User: The target is an XRE family transcriptional regulator from Nostocaceae: MSNKHLLKVKRIHPKEFKLKHGLSVSEIHELSDYPPETLKHWLADEHSSRYQQPKESVLNHFGLLDLYLSAF

The starting antibody Fv is: VH: QVQLQQSGAEVKKPGESLKISCKGSGYTSTYEGFGWVRQMPGKGLEWMGIIYPNASFIRYSPSFQGQVTISADKSISTAYMQWSSLKASDTAMYYCARGGLTLSGGDVGTVTFGIHIWGQGTMVTVSS VL: DIQMTQSPSTLSASVGDRVTITCRASQSDGNGVAWYQQKPGKAPKLLIYQASKLASGVPSRFSGSESGTEFTLTISSLQPDDFATYYCQQKVGKRTTFGQGTKLEIK

Modelled complex:
Amino acid sequence: MSNKHLLKVKRIHPKEFKLKHGLSVSEIHELSDYPPETLKHWLADEHSSRYQQPKESVLNHFGLLDLYLSAF
Amino acid sequence: QVQLQQSGAEVKKPGESLKISCKGSGYTSTYEGFGWVRQMPGKGLEWMGIIYPNASFIRYSPSFQGQVTISADKSISTAYMQWSSLKASDTAMYYCARGGLTLSGGDVGTVTFGIHIWGQGTMVTVSS
Amino acid sequence: DIQMTQSPSTLSASVGDRVTITCRASQSDGNGVAWYQQKPGKAPKLLIYQASKLASGVPSRFSGSESGTEFTLTISSLQPDDFATYYCQQKVGKRTTFGQGTKLEIK
Repeated sequence: MSNKHLLKVKRIHPKEFKLKHGLSVSEIHELSDYPPETLKHWLADEHSSRYQQPKESVLNHFGLLDLYLSAF
Repeated sequence: QVQLQQSGAEVKKPGESLKISCKGSGYTSTYEGFGWVRQMPGKGLEWMGIIYPNASFIRYSPSFQGQVTISADKSISTAYMQWSSLKASDTAMYYCARGGLTLSGGDVGTVTFGIHIWGQGTMVTVSS
Repeated sequence: DIQMTQSPSTLSASVGDRVTITCRASQSDGNGVAWYQQKPGKAPKLLIYQASKLASGVPSRFSGSESGTEFTLTISSLQPDDFATYYCQQKVGKRTTFGQGTKLEIK
């Protein structure tokens, strides 16, 4: 086989992911399997008391989803 | 190696229904999607839509929304495209395709962005 | 709506020539474009992704570049195997669009 590349996934915040792909919360739920209420906490204004910072694993997960959606 | 095998050529009359298939084989990731591309005779490539079977997520091109139905059976790694009533203008080659992560050899996978893996195409001919 | 305009529609060239095919997008999203080669009766083959990255197994005579909303595919020295139709492709938001194609013919 040819040269190998270690997979490096560019992290993306759920808010950026939603904006980039033009997706609703319901569509992101279907794609990611995260509960809509959890998504709404990540998508809230970062100065809101309802905002929750996503863990790094979540940012990586959205990075993988971004790869697949970017082909089409 | 990931491969896409499409169902055979179809000759149909206007008004008939049709369901064509695209079966994936080889090692797959959990985020595998099946895209569909139309190519009318002598014309260019047209994106029709995509399905991600594990997420039950479907996205259509605006030009094809309501014109076709994209579906999948994830238990057999197969995507489908259906017409309820074919028109002569549906005469075209239909490709299924997949982008994203590709694993090979047992080493860390090769990452390829874009539409990397294509089926052989299904020719659909609709004539009176 | 997103449009990808390829030029030229047809390009005649000889083996050994340097050729350039251009796509202009109506919008820029910063993700770049993909380029595909298609021969008659065959499925398209990915050449370039993210504007300038070479797909696995593609000869180094192929290259891509980006300036604003203008994207180019360059073949530095044409080989007989390179006579084909070439398509660019971009995704912006929910929509994916191919250019109309450039047929590269032997002169």

What site are we looking at?

Expert: It spans the target's L7 to K10 loop, K20 to L23, an acidic patch from E27 to D33, and the largely hydrophobic end of the chain, H61 to F72. All structures and binding effects here are computed predictions, not laboratory measurements. Numbering is sequential along each chain, rather than by an antibody scheme. The starting Fv has no reliable pose.

User: What does heavy-chain F57->I + heavy-chain G109->L + light-chain K91->N do?

Expert: Predicted binding is essentially unchanged, so the start remains the current lead. Neither design docks confidently enough to compare contacts.

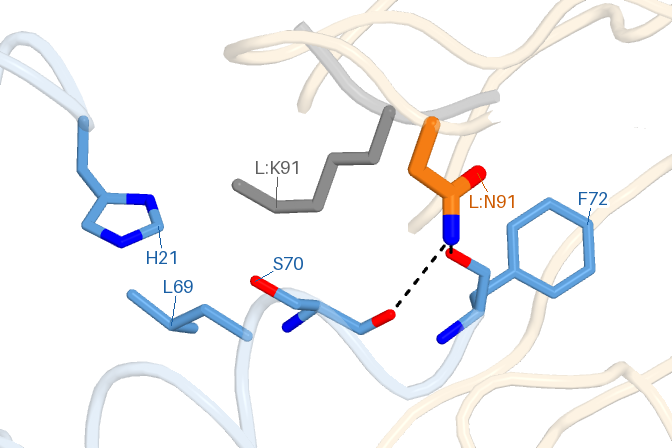
Light-chain K91->N with target H21, L69, S70 and F72, the old side chain gray, the new one orange and target residues blue. These views use one predicted model apiece and draw its polar contacts as dashes; a bond that most other predictions lack is treated as absent in the text.

User: And heavy-chain L101->F + S104->D?

Expert: Predicted affinity stays level. An aromatic ring and an acid in CDR-H3 leave the pose unresolved, and neither is kept.

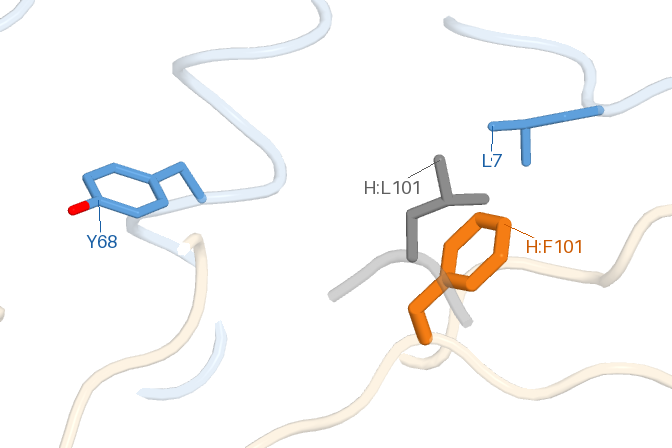
Heavy-chain L101->F with target L7 and Y68.

User: What about heavy-chain H116->F + light-chain V92->I + light-chain G93->K + light-chain K94->R?

Expert: This variant is predicted to impair binding and is dropped. It enlarges side chains in CDR-H3 and CDR-L3, but without a dependable pose, contacts cannot explain why.

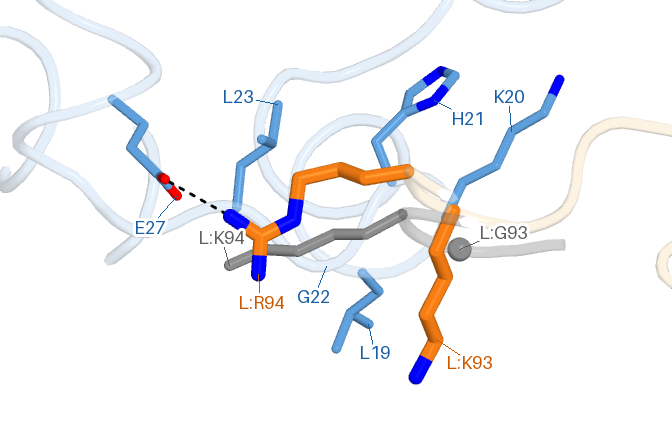
Light-chain K94->R and G93->K with target L19 to L23 and E27.

User: How does heavy-chain L101->F + V108->D + I115->D fare?

Expert: Predicted affinity increases, making this the current lead. CDR-H3 now has a defined placement: heavy-chain F101 rests against target L67 and A71, heavy-chain D108 makes a backbone hydrogen bond to target K8, and heavy-chain D115 has no consistent partner. The ring suits that nonpolar surface, but it also appears in an earlier neutral variant, so credit belongs to the trio.

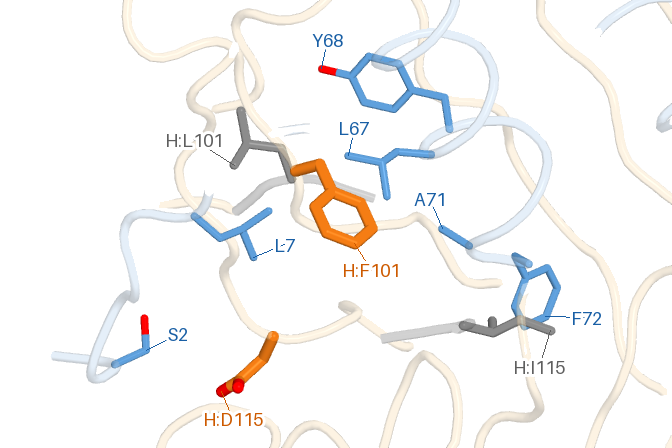
Heavy-chain L101->F and I115->D with target L7, L67, Y68, A71 and F72.

User: What follows from heavy-chain Y31->L + heavy-chain G35->K + light-chain D29->N?

Expert: A predicted loss, so the lead stands. Heavy-chain Y31 in CDR-H1 lies against target L65 and Y68 in the lead, heavy-chain G35 grazes target F72, and light-chain D29 has no stable contact. The variant's pose is uncertain. Losing the ring or crowding a lysine near target F72 could be responsible.

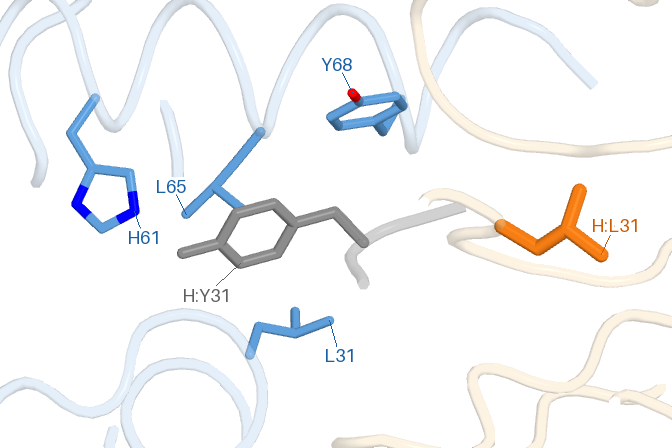
Heavy-chain Y31->L, overlaid on the earlier pose, with target L31, H61, L65 and Y68.

User: And light-chain Y49->I + G93->E?

Expert: The pair is computed to be neutral and is not kept. Light-chain I49, in the framework, meets target L7 more fully than tyrosine, while light-chain E93 only brushes target K20. Elsewhere, light-chain K94 loses its salt bridge to target E27, perhaps offsetting the added packing.

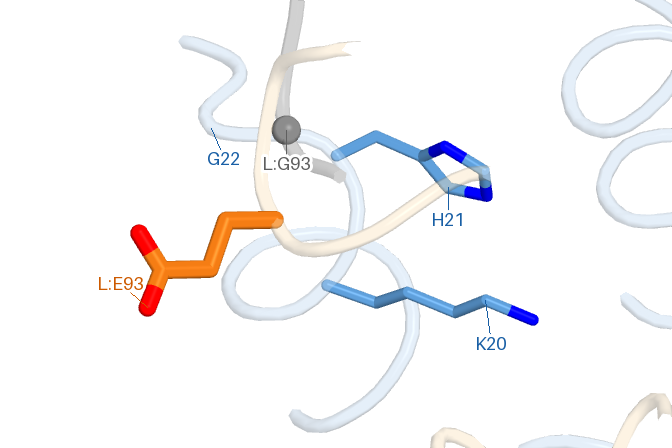
Light-chain G93->E with target K20, H21 and G22.

User: What about heavy-chain R59->K + light-chain G93->S + light-chain K94->N?

Expert: Predicted binding is weaker, and the lead stays. In the lead, heavy-chain R59 and light-chain K94 both form salt bridges with target E27; the variant cannot be placed reliably. Shortening one cation and removing the other may undermine that anchor.

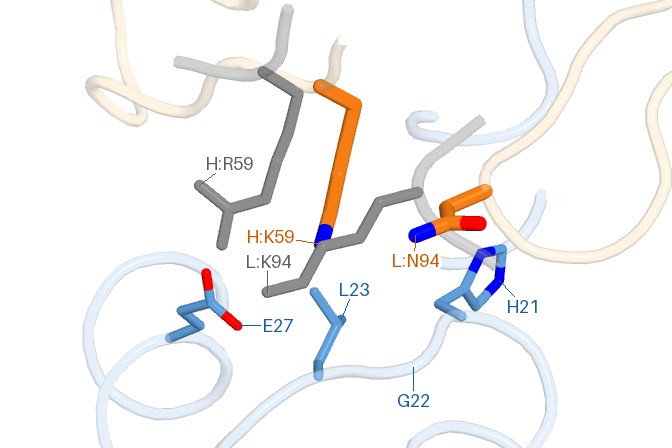
Light-chain K94->N and heavy-chain R59->K with target H21, G22, L23 and E27.

User: What does heavy-chain A55->R + light-chain T96->R do?

Expert: It is predicted to improve binding, and both mutations join the lead. Heavy-chain A55 in CDR-H2 simply leans on target E30 and L31, whereas arginine hydrogen-bonds to the target's L31 backbone and pairs with its D33. Light-chain T96 in CDR-L3 hardly reaches target F72, but arginine bonds to the backbones of target L69 and F72. Both long side chains seem to reach oxygens the short ones cannot.

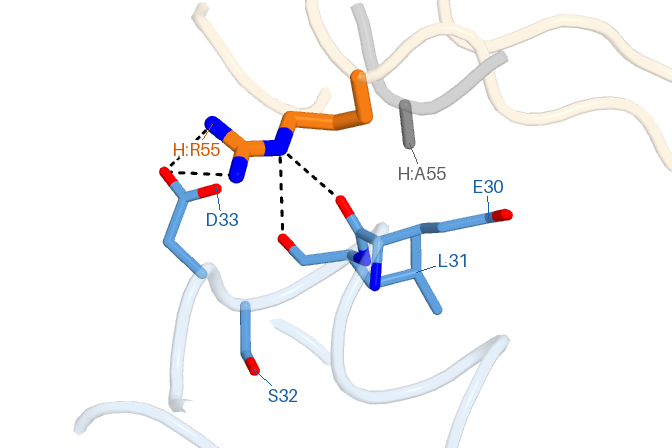
Heavy-chain A55->R with target E30 to D33.

User: And heavy-chain F113->L + light-chain K94->R?

Expert: A predicted gain, giving a new lead. Heavy-chain L113 packs against target H5 and L7, which phenylalanine only skims, and adds a backbone hydrogen bond with that histidine. Light-chain R94 keeps the bridge to target E27 and bonds to the target's G22 backbone. Either mutation could account for the result.

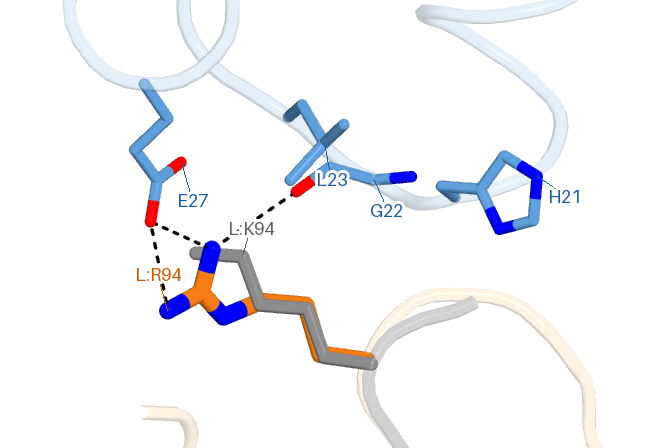
Light-chain K94->R with target H21, G22, L23 and E27.

User: How about heavy-chain F57->R + G99->M?

Expert: Predicted affinity decreases sharply, so both are discarded. Heavy-chain F57 covers target E27, L31 and L69. Arginine bridges to target E27 but gives up L69, and heavy-chain M99 finds no steady partner. Heavy-chain R55 and light-chain R94 also lose their bonds to the target backbone. A new charge pair may be poor compensation for disturbed packing.

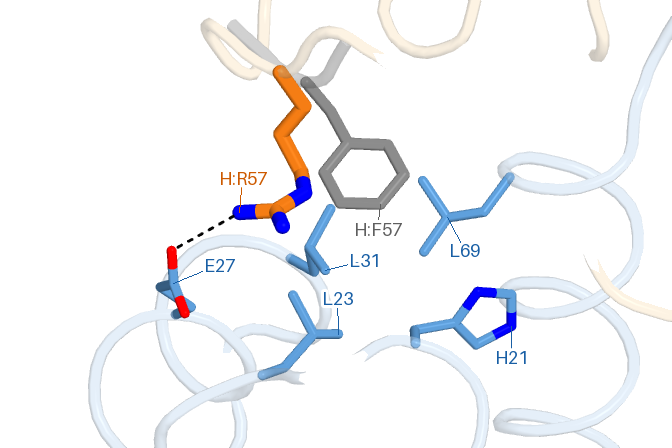
Heavy-chain F57->R with target E27, L31 and L69, the old binder overlaid on the new pose.

User: And heavy-chain F101->S + light-chain G93->Q?

Expert: Predicted binding is about the same, and the lead holds. Serine surrenders the ring's packing against target L64, L67 and Y68, while glutamine gains a hydrogen bond to the target's L19 backbone. These changes may cancel, helped by a new bond from heavy-chain Y31 to target H61.

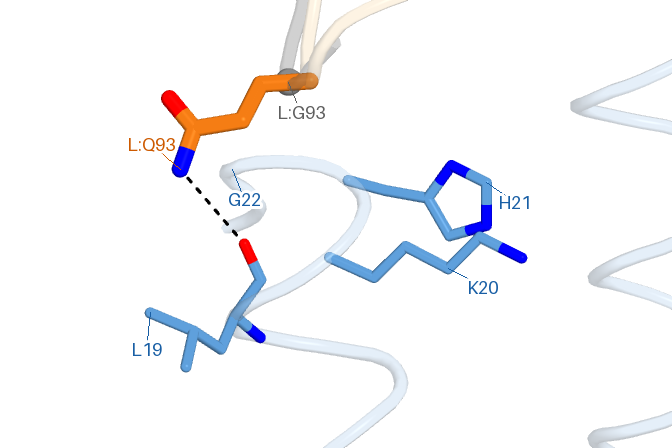
Light-chain G93->Q with target L19 to G22.

User: What comes of heavy-chain Y52->F + T112->R?

Expert: No clear predicted change, so neither is adopted. Heavy-chain F52 retains target Y68 and L69 and adds L31, suggesting the hydroxyl is dispensable. Heavy-chain position 112 trades target K4 for L6.

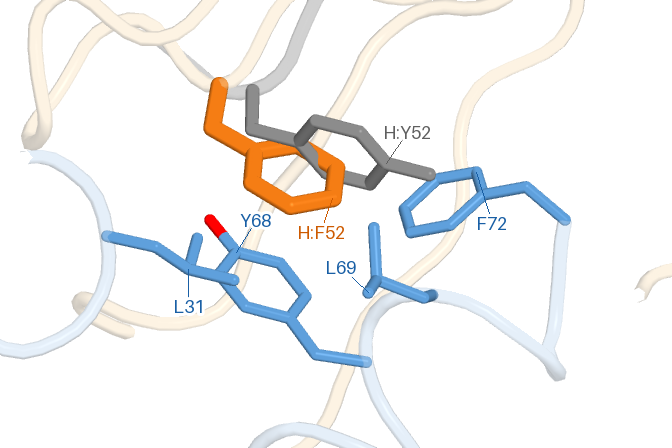
Heavy-chain Y52->F with target L31, Y68, L69 and F72.

User: What about heavy-chain Y31->M + light-chain R94->P?

Expert: This is computed to be unfavorable and is set aside. Methionine still covers target Y68 and adds L65, but proline forfeits the bridge to target E27 and the bond to target G22. That makes proline the likelier cause, though it is not isolated.

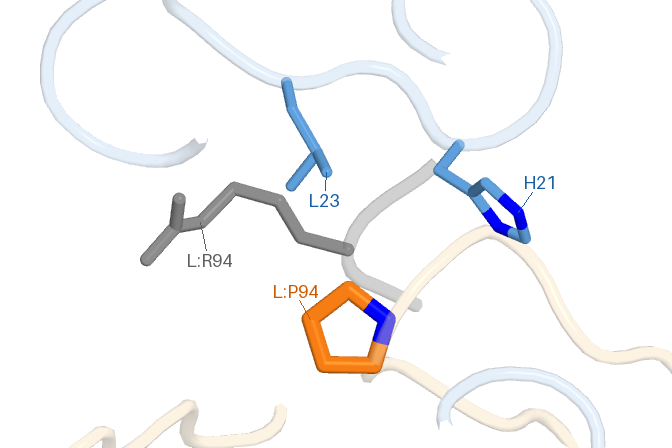
Light-chain R94->P with target H21 and L23, the old binder overlaid on the new pose.

User: And heavy-chain L103->P + heavy-chain D108->P + heavy-chain T112->R + light-chain A55->Q?

Expert: Predicted affinity holds steady, leaving the lead in place. The prolines lose packing with target L64 and a faint touch on target K8, arginine again meets target L6, and glutamine makes no lasting contact. Those CDR-H3 contacts appear replaceable.

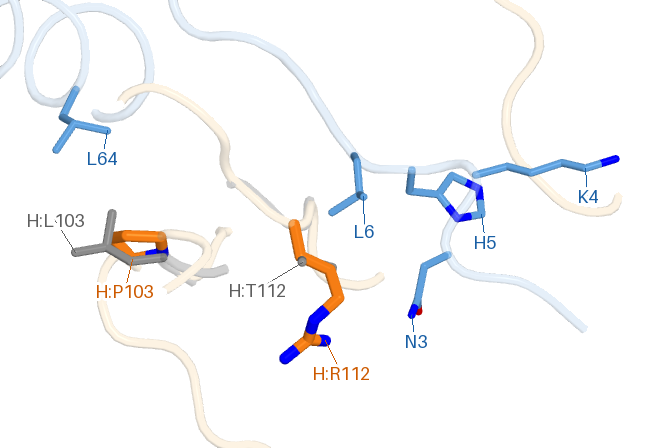
Heavy-chain T112->R and L103->P with target N3 to L6 and L64.

User: How does heavy-chain E32->D + L103->I + V111->L + T112->R fare?

Expert: Predicted binding is far stronger, and this becomes the current lead. The pose shifts. Heavy-chain L111 keeps valine's packing with target L7 and V9, adds target L67, and moves its backbone bond from target L7 to K8. Heavy-chain position 103 switches from target L64 to L7, and heavy-chain Y31 gains a bond to target H61. Heavy-chain D32 and R112 make only glancing contacts. Leucine may help by spanning the target's loop and helix, but the four mutations share the credit.

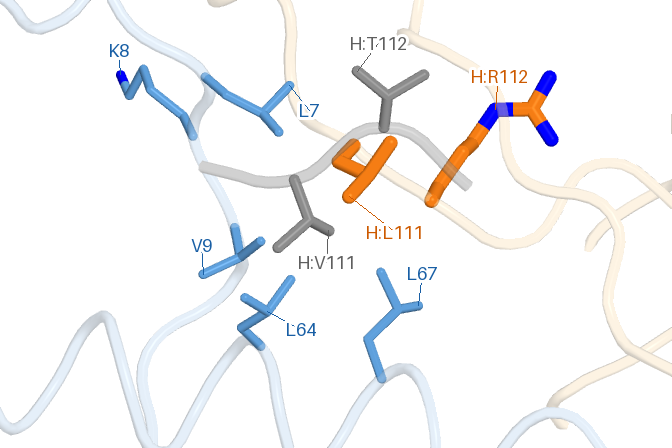
Heavy-chain V111->L and T112->R with target L7, K8, V9 and L67, the old binder overlaid on the new pose.

User: And heavy-chain S56->K + R59->K + A97->G + G109->R?

Expert: A large predicted loss, so none is kept. In a shifted pose, heavy-chain K59 lacks arginine's bond to the target's H21 backbone, and heavy-chain G97 nearly loses target F72. Heavy-chain K56, like serine, just brushes target E30. Heavy-chain R109 gains bonds to the target's V9 backbone but sits near target R11, where repulsion is plausible.

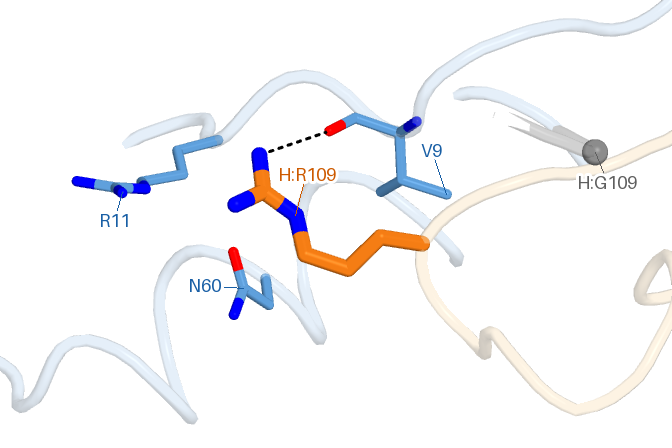
Heavy-chain G109->R with target V9, R11 and N60, the old binder overlaid on the new pose.

User: Which design comes out best?

Expert: The current lead, with far stronger predicted binding than the start and a confidently modelled interface. It carries heavy-chain E32->D + A55->R + L101->F + L103->I + V108->D + V111->L + T112->R + F113->L + I115->D and light-chain K94->R + T96->R.

Its sequence is: VH: QVQLQQSGAEVKKPGESLKISCKGSGYTSTYDGFGWVRQMPGKGLEWMGIIYPNRSFIRYSPSFQGQVTISADKSISTAYMQWSSLKASDTAMYYCARGGFTISGGDDGTLRLGDHIWGQGTMVTVSS VL: DIQMTQSPSTLSASVGDRVTITCRASQSDGNGVAWYQQKPGKAPKLLIYQASKLASGVPSRFSGSESGTEFTLTISSLQPDDFATYYCQQKVGRRRTFGQGTKLEIK

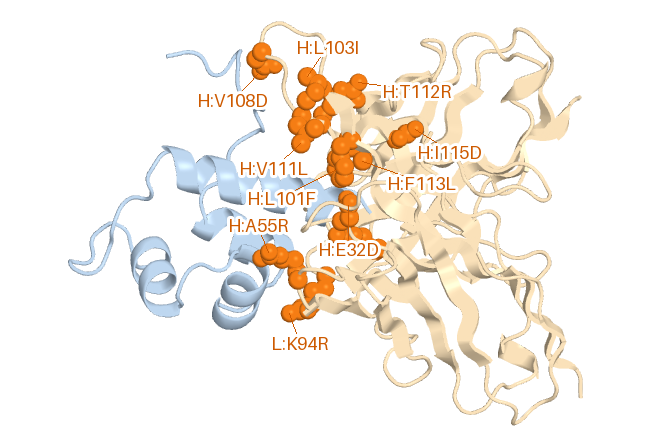
The final complex, target pale blue and binder pale orange, with side chains that differ from the start as orange spheres.

User: What does this target want from a binder?

Expert: The predictions favor a hydrophobic center edged with arginines. Aromatic heavy-chain Y31, Y52 and F101 cover the target's last helix, and heavy-chain F57 covers target L23 and L31. Heavy-chain V37, W47, I50, A97, H116 and W118 surround target F72, while aliphatic heavy-chain I103 and L111 meet the target's L7 loop.

At the rim, heavy-chain R55 pairs with target D33 and light-chain R94 with target E27, while heavy-chain R59 and light-chain R96 bond to the target backbone.

Because mutations come in groups, the cautions are inferences: keep the rings at heavy-chain 31 and 57, the arginine at heavy-chain 59 and the positive charge at light-chain 94, and avoid crowding or hollowing the pocket for target F72 or placing a cation beside target R11.